A phenylalanine, exposed on a strand and surrounded by acidic side chains, was the most distinctive residue of the site on the target, the glycine cleavage system H protein from Lentisphaerota. The binder was an 85-residue minibinder. Every structure and binding effect described here was computed, and none was measured.

Target sequence: MRRYSDEHLWVDAEGGVATVGITAYAAAELGDITFVELPEAGAVLVAGESFCVIESAKAATDVIAPCGGVVAEVNARLDDDPGLVNTSPDRDGWICRLREVKPAEIAALLDEAGYEALLAKNEEG

Starting binder sequence: MPIVYIEDLSEEEYQEYKRALRERAYRTFMRIARRRLANSREAREAFERAILRELDRGFGKERIDEDEVIDRLEAKLRALERALQ

Predicted structure:
Amino acid sequence: MRRYSDEHLWVDAEGGVATVGITAYAAAELGDITFVELPEAGAVLVAGESFCVIESAKAATDVIAPCGGVVAEVNARLDDDPGLVNTSPDRDGWICRLREVKPAEIAALLDEAGYEALLAKNEEG
Amino acid sequence: MPIVYIEDLSEEEYQEYKRALRERAYRTFMRIARRRLANSREAREAFERAILRELDRGFGKERIDEDEVIDRLEAKLRALERALQ
Repeated sequence: MRRYSDEHLWVDAEGGVATVGITAYAAAELGDITFVELPEAGAVLVAGESFCVIESAKAATDVIAPCGGVVAEVNARLDDDPGLVNTSPDRDGWICRLREVKPAEIAALLDEAGYEALLAKNEEG
Repeated sequence: MPIVYIEDLSEEEYQEYKRALRERAYRTFMRIARRRLANSREAREAFERAILRELDRGFGKERIDEDEVIDRLEAKLRALERALQ
């Protein structure tokens, strides 16, 4: 079951590997993405710290790690086609895959209903 | 997610943004070089020189044109890749 951070990342954990990307909401807020600074394979991520930067025509953002782990793989397609994050944020636009993730950190993330409630609260502004 | 909108930056903030972006672009294109030019140290070194030259040129402008910088570096990268075949 997909989990979400309050920094607008999704996490799919399966078989000890967590796949990470940004939500469609975040991609829409950024606009047309022109550049993604991917992490290096082997990098150690710490929950709450920046691990990636996304640039668009109008904005830039640090991407905040939703959980800790070691980067096993990055989506190298984003080097050549960063707009994939806009067109397929929930699937082909994944950023990286982590190994050595802690199940407790994943379980502490929001489920879909919790994330939808977060988005609704933000809209009330 | 700490989204920063470029149009909202003061001149001083925009110059800081440019410096940060230059550093990220260097790291990213070096990572791309390690992947796409993996089999030639000489080609990777030539591309690094091209990165530094294009970053100095593009980031020397008052307003950075990211697409232009990216396009020029991709053209150089493809030329180096062809030379290795």

In the starting model, the binder's N-terminal loop ran along target residues K58 to T61, making backbone hydrogen bonds. Helix 1 crossed the phenylalanine, F35, and offered arginines to the target's E37, E55, D79 and D80, while helix 3 lay alongside. Replacements always refer to the binder, and each trial was compared with its parent, the best design up to that point.

Trial 1 combined Y5R and T28S, and the variant was predicted to bind far worse. In the parent, Y5 in the N-terminal loop rested against target K58 and A59, and T28 in helix 1 touched target F35. The variant could not be placed reliably on the target, so its contacts were unknown, and either replacement could have been responsible.

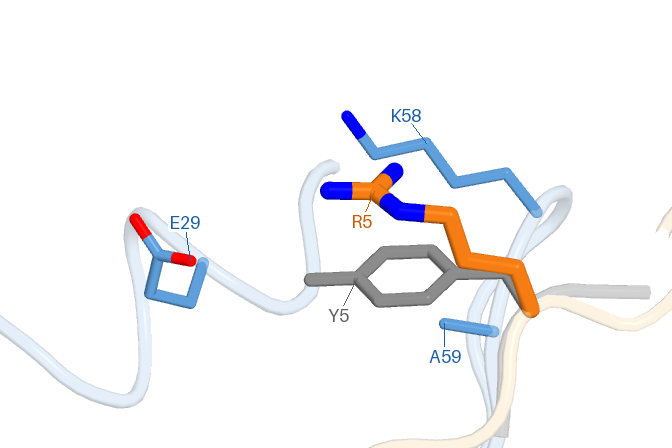
Y5R is shown near target E29, K58 and A59, with the old side chain in gray, the new one in orange and target residues in blue. Dashes in these pictures mark polar contacts in a single prediction; only those that persist from model to model count as bonds in the text.

Trial 2 paired R35E with E66L and was computed to be strongly favorable. In helix 3, E66 had sat close to target E55, one negative charge beside another, whereas leucine packed against target F35. Binder I70 also gained contact with F35, and Y17 with E55. In helix 1, R35E gave up contact with target A76 and turned a salt bridge to target D79 into a like-charge pairing. Relief of repulsion and added packing at position 66 plausibly outweighed that cost, although neither replacement was tested alone. Both were carried forward.

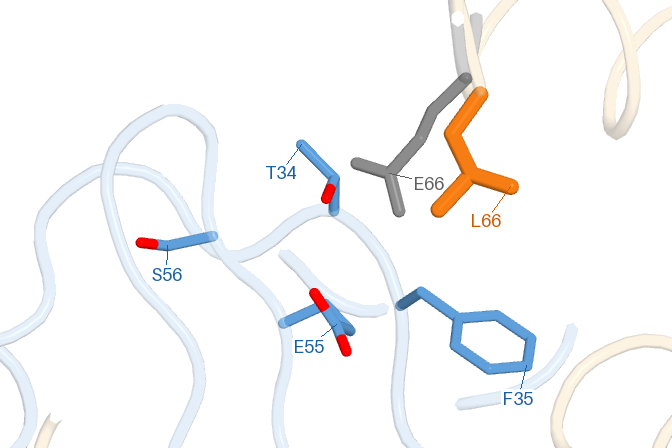
E66L is shown with target T34, F35, E55 and S56.

In trial 3, T28R was predicted to be highly deleterious. Threonine had lain against target F35, and with arginine no dependable binding arrangement emerged. A positive charge might seem suited to so acidic a surface, but this position probably lacked room for a long, charged side chain.

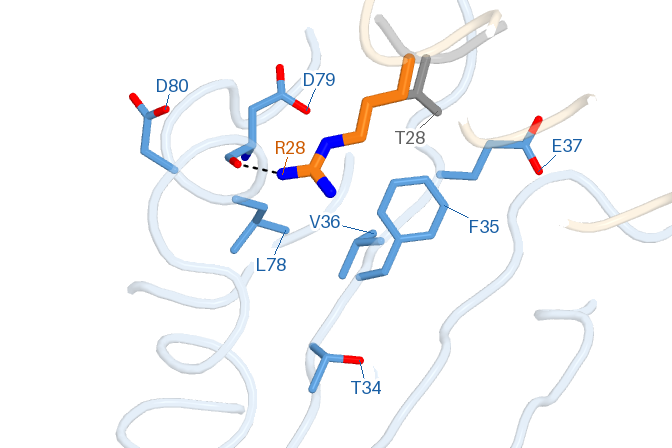
T28R is shown with target T34 to E37 and L78 to D80.

Trial 4 introduced V4G, R31Y and I32V, which together were expected to reduce affinity sharply. V4 had shared a backbone hydrogen bond with target A60. In helix 1, R31 had touched target L38 and E40 and formed a salt bridge with target D79, which I32 also contacted. The variant's placement was too uncertain to interpret. Glycine may have loosened the loop, and tyrosine could not supply a salt bridge, but the effects could not be separated.

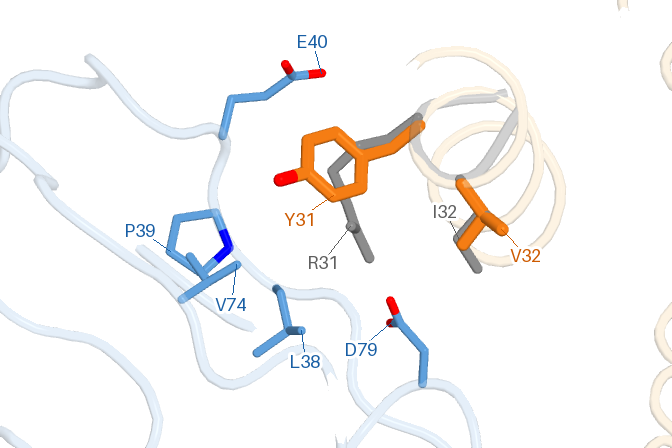
R31Y and I32V are laid onto the parent's pose, near target L38, P39, E40, V74 and D79.

The E7D replacement of trial 5 was predicted to be neutral. Neither glutamate nor the shorter aspartate at this binder loop position made a lasting contact with the target, and the parent was kept.

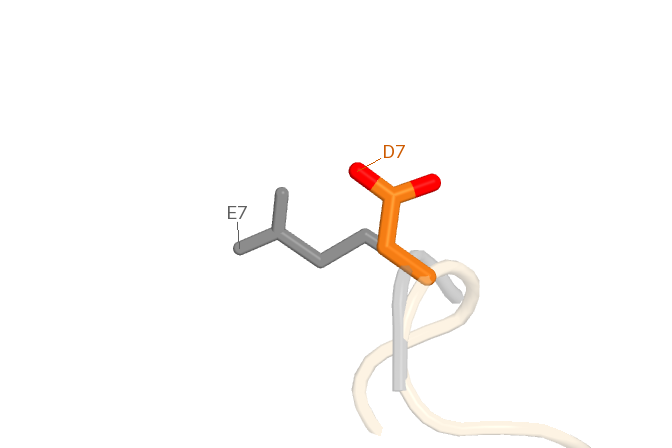
E7D is shown with no target residue close enough to draw.

With M1N, the design in trial 6 was predicted to bind worse. The binder's first residue had made a backbone hydrogen bond to target E7 and nestled against target A26 and T61. Asparagine held none of these contacts, and neighboring P2 lost its packing on target D62 and I64, although I3 gained contact with target E29. The nonpolar methionine side chain probably helped pin down the end of the chain.

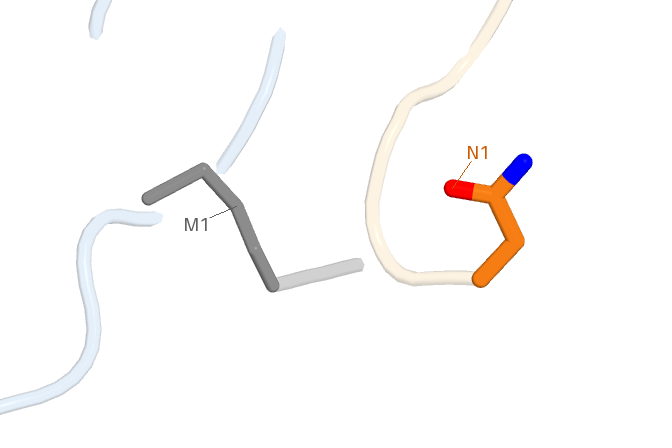
M1N is shown with the old binder laid onto the new pose and no target residue close enough to draw.

Trial 7 made P2R, D67R and I70L, with essentially no change in predicted binding. Arginine at position 2 kept the backbone hydrogen bond to target T61 but lost proline's contacts with D62 and I64, while binder I3 picked up target E29. In helix 3, R67 only grazed target T34, which aspartate had packed against, and L70 met target F35 as isoleucine had. None of the three was retained.

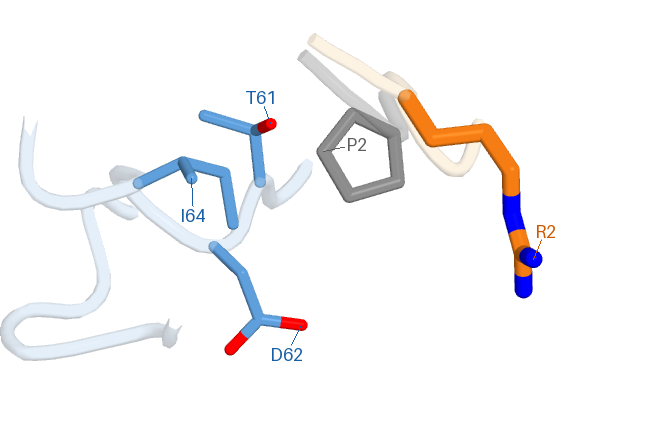
P2R is shown with target T61, D62 and I64.

Trial 8, the charge reversal E74R, was expected to enhance affinity. This helix 3 glutamate had been close to the similarly charged target D80. Arginine instead packed against D80 and P82 and donated a hydrogen bond to the backbone of target D79. Exchanging a repulsion for these contacts likely explained the gain, even though binder L66 lost touch with target F35. The variant became the parent.

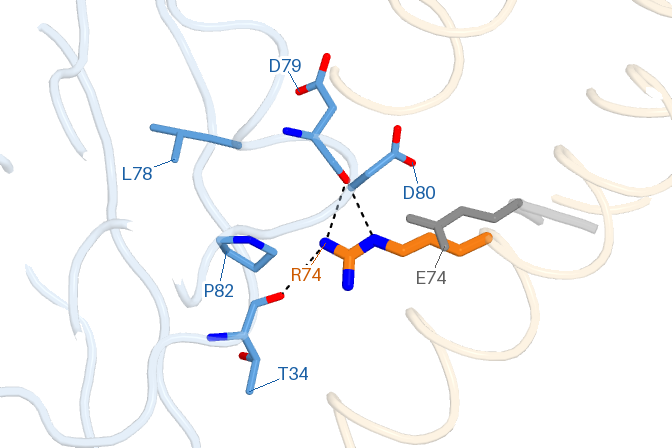
E74R is shown with target T34, L78, D79, D80 and P82.

I32H, in trial 9, was computed to be unfavorable. Isoleucine in helix 1 had leaned on target D79, and histidine kept that contact while adding a hydrogen bond to it. The contacts alone did not explain the decline. One possibility was that the new bond failed to repay the cost of partly burying a polar ring.

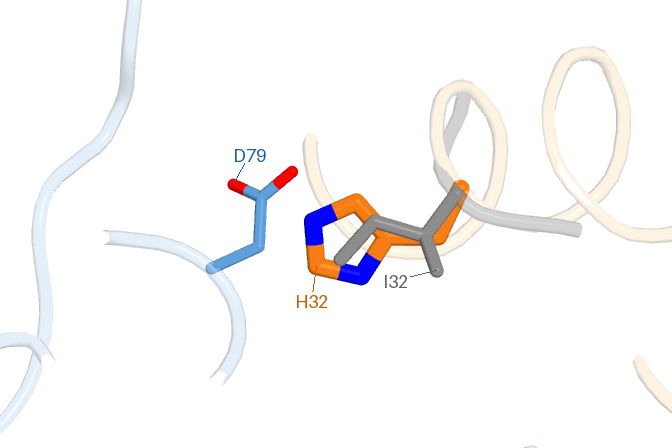
I32H is shown beside target D79.

Trial 10 tested A25V, which was predicted to be beneficial. Alanine in helix 1 had scarcely reached target F35, whereas valine, larger by two methyl groups, packed against it. The replacement appeared to fill a small gap beside the ring with nonpolar surface, and it passed into the parent.

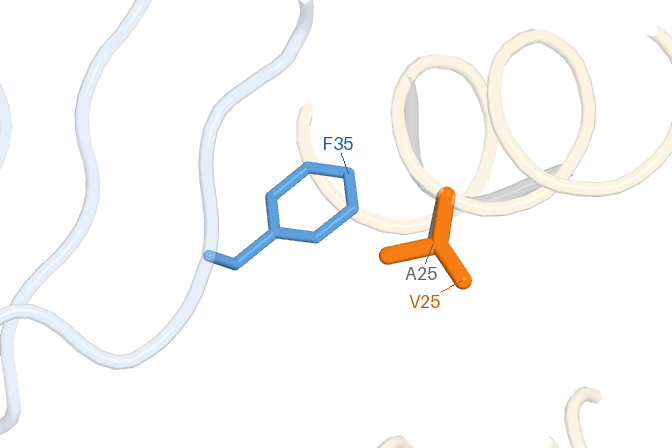
A25V is shown beside target F35.

In trial 11, T28N was expected to reduce affinity. Asparagine preserved the contact with target F35, added one with E37 and formed hydrogen bonds to the target backbone at V36 and L38. These additions did not account for the outcome. Polar groups must shed water to bond at an interface, and a compact, beta-branched residue may have suited this spot better than either an amide or the earlier arginine.

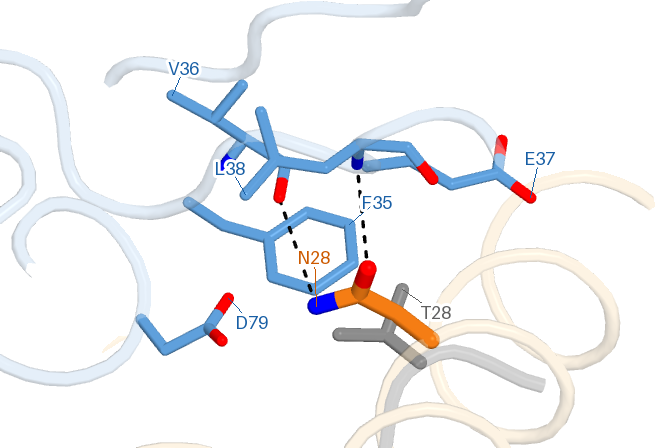
T28N is shown with target F35, V36, E37, L38 and D79.

Trial 12 brought together R34M, D67R and I70V, and this design was predicted to bind better. Methionine in helix 1 gave up R34's salt bridge to target E40, with which R31 also lost contact. R67 packed on target T34 as aspartate had, and the smaller V70 only brushed T34 and F35. Elsewhere, binder F29 gained contact with target F35, and Y5 with target K58. A subtle repacking may have helped, but no single replacement could be credited, especially as D67R had been part of a neutral combination in trial 7. All three were carried forward.

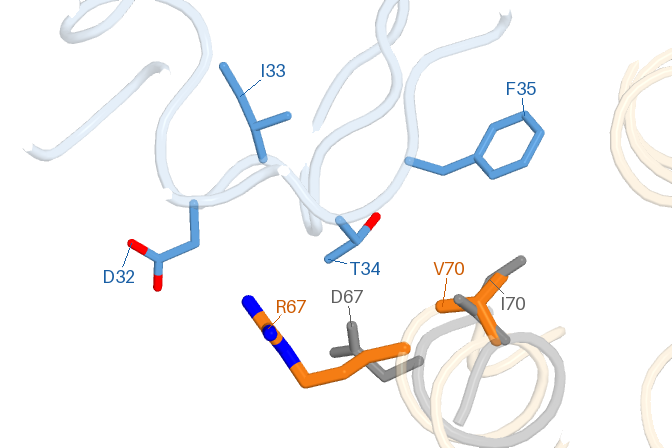
D67R and I70V are shown with target D32, I33, T34 and F35.

The P2D and V4L pair in trial 13 was computed to be neutral, leaving the parent in place. Both positions kept their backbone hydrogen bonds, to target T61 and A60 respectively. Proline's packing disappeared and nearby loop contacts shifted, which suggested that the main chain mattered more here than these particular side chains.

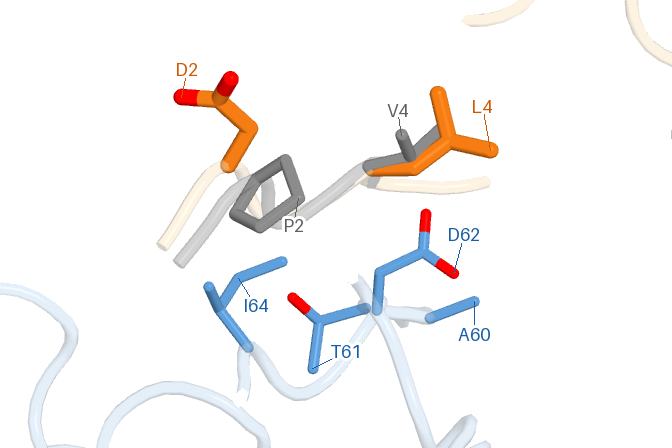
P2D and V4L are shown with target A60, T61, D62 and I64.

Trial 14 made T28V and was expected to leave affinity about the same. Valine retained the contact with target F35 and added E37. Binder R24 gained a salt bridge to E37, and both R24 and V70 gained packing on F35. Valine has nearly the shape of threonine without its hydroxyl, so shape seemed to be what position 28 required. The parent kept threonine.

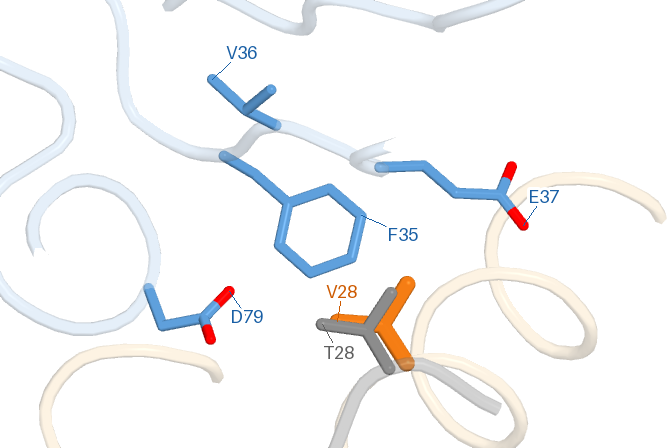
T28V is shown with target F35, V36, E37 and D79.

Together, R27L and R74P in trial 15 were computed to be strongly unfavorable. Leucine in helix 1 lost the salt bridge to target E37 and found no stable contact in its place. Proline still touched target D80 but lost P82 and the hydrogen bonds that R74 had made to the target backbone at T34 and D79. Having no backbone NH, it may also have distorted helix 3. The share due to each replacement remained unknown.

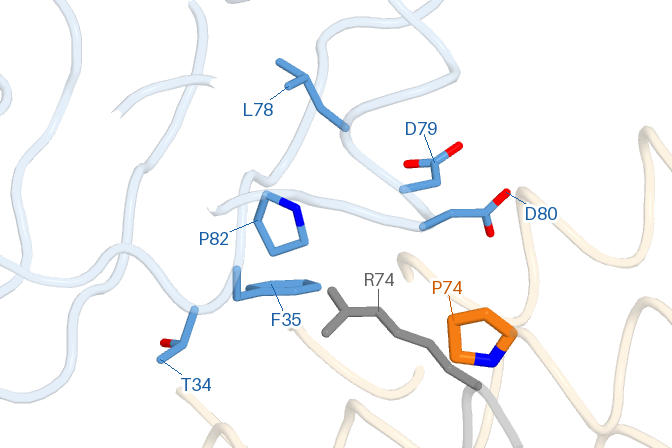
R74P is shown with target T34, F35, L78, D79, D80 and P82.

For P2K with A38R, in trial 16, the predicted effect was neutral, and neither was kept. Like arginine and aspartate before it, lysine at position 2 maintained the backbone bond to target T61 while losing contact with D62 and I64. Binder loop position 38 had no persistent target contact as either alanine or arginine.

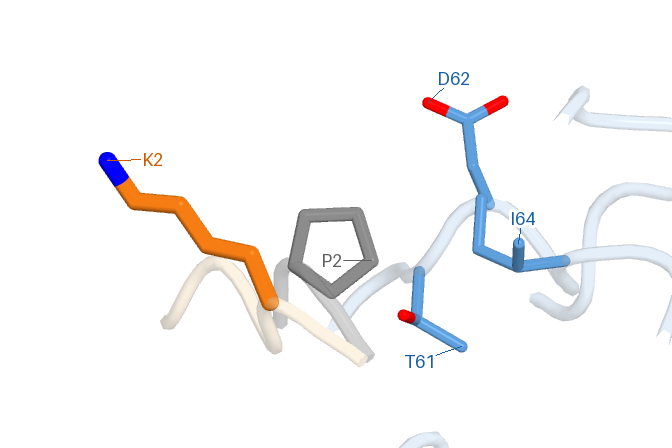
P2K is shown with target T61, D62 and I64.

Trial 17 combined I3V, Y17Q and V25S and was predicted to be severely deleterious. In the parent, I3 touched target L30, Y17 packed against and hydrogen-bonded to target E55, and V25 met target F35. No trustworthy complex was obtained for the variant. All three replacements removed nonpolar surface, a plausible cause that could not be assigned to any one of them.

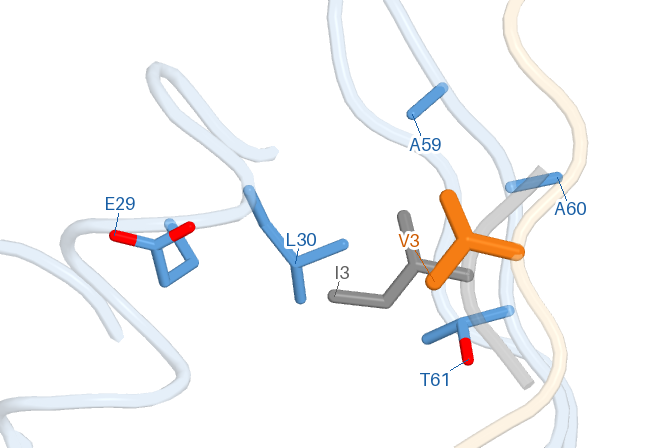
I3V is shown with target E29, L30, A59, A60 and T61.

The best design overall came from trial 12 and was predicted to bind far better than the start. It carried A25V, R34M, R35E, E66L, D67R, I70V and E74R, and its interface was modelled with confidence.

Final binder sequence: MPIVYIEDLSEEEYQEYKRALRERVYRTFMRIAMERLANSREAREAFERAILRELDRGFGKERIDLREVVDRLRAKLRALERALQ

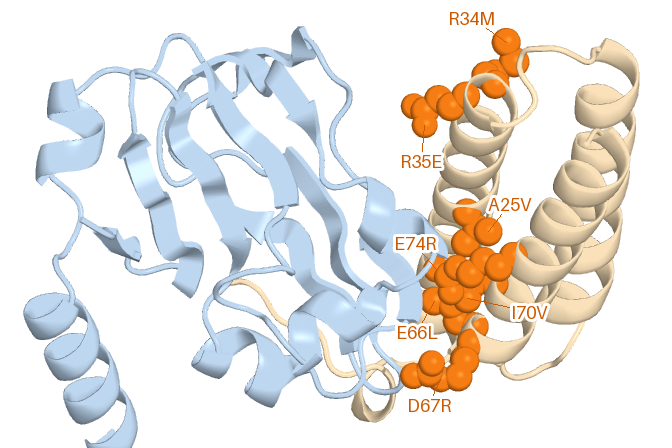
The whole final complex is shown with the target in pale blue, the binder in pale orange and side chains that differ from the start as orange spheres.

Taken together, the predictions favored a binder whose N-terminal loop paired its backbone with target K58, A60 and T61. Methionine was preferred to asparagine at position 1, whereas position 2 tolerated either charge in the combinations tried. Around target F35, they favored closely fitting side chains: valine at 25 and a beta-branched threonine or valine at 28, with F29 alongside.

Toward the target's acidic residues, the favored design presented Y17 and R24 to E55, R27 to E37, R31 and I32 to D79, and R36 and R74 to D80. Arginine at 74 had the most direct support, and an uncharged residue at 66 probably helped. The models argued against glutamate at 74 and likely at 66, arginine or asparagine at 28, histidine at 32 and, less certainly, proline within helix 3. At positions 28 and 32, they preferred a branched side chain with nonpolar surface to one that made extra hydrogen bonds.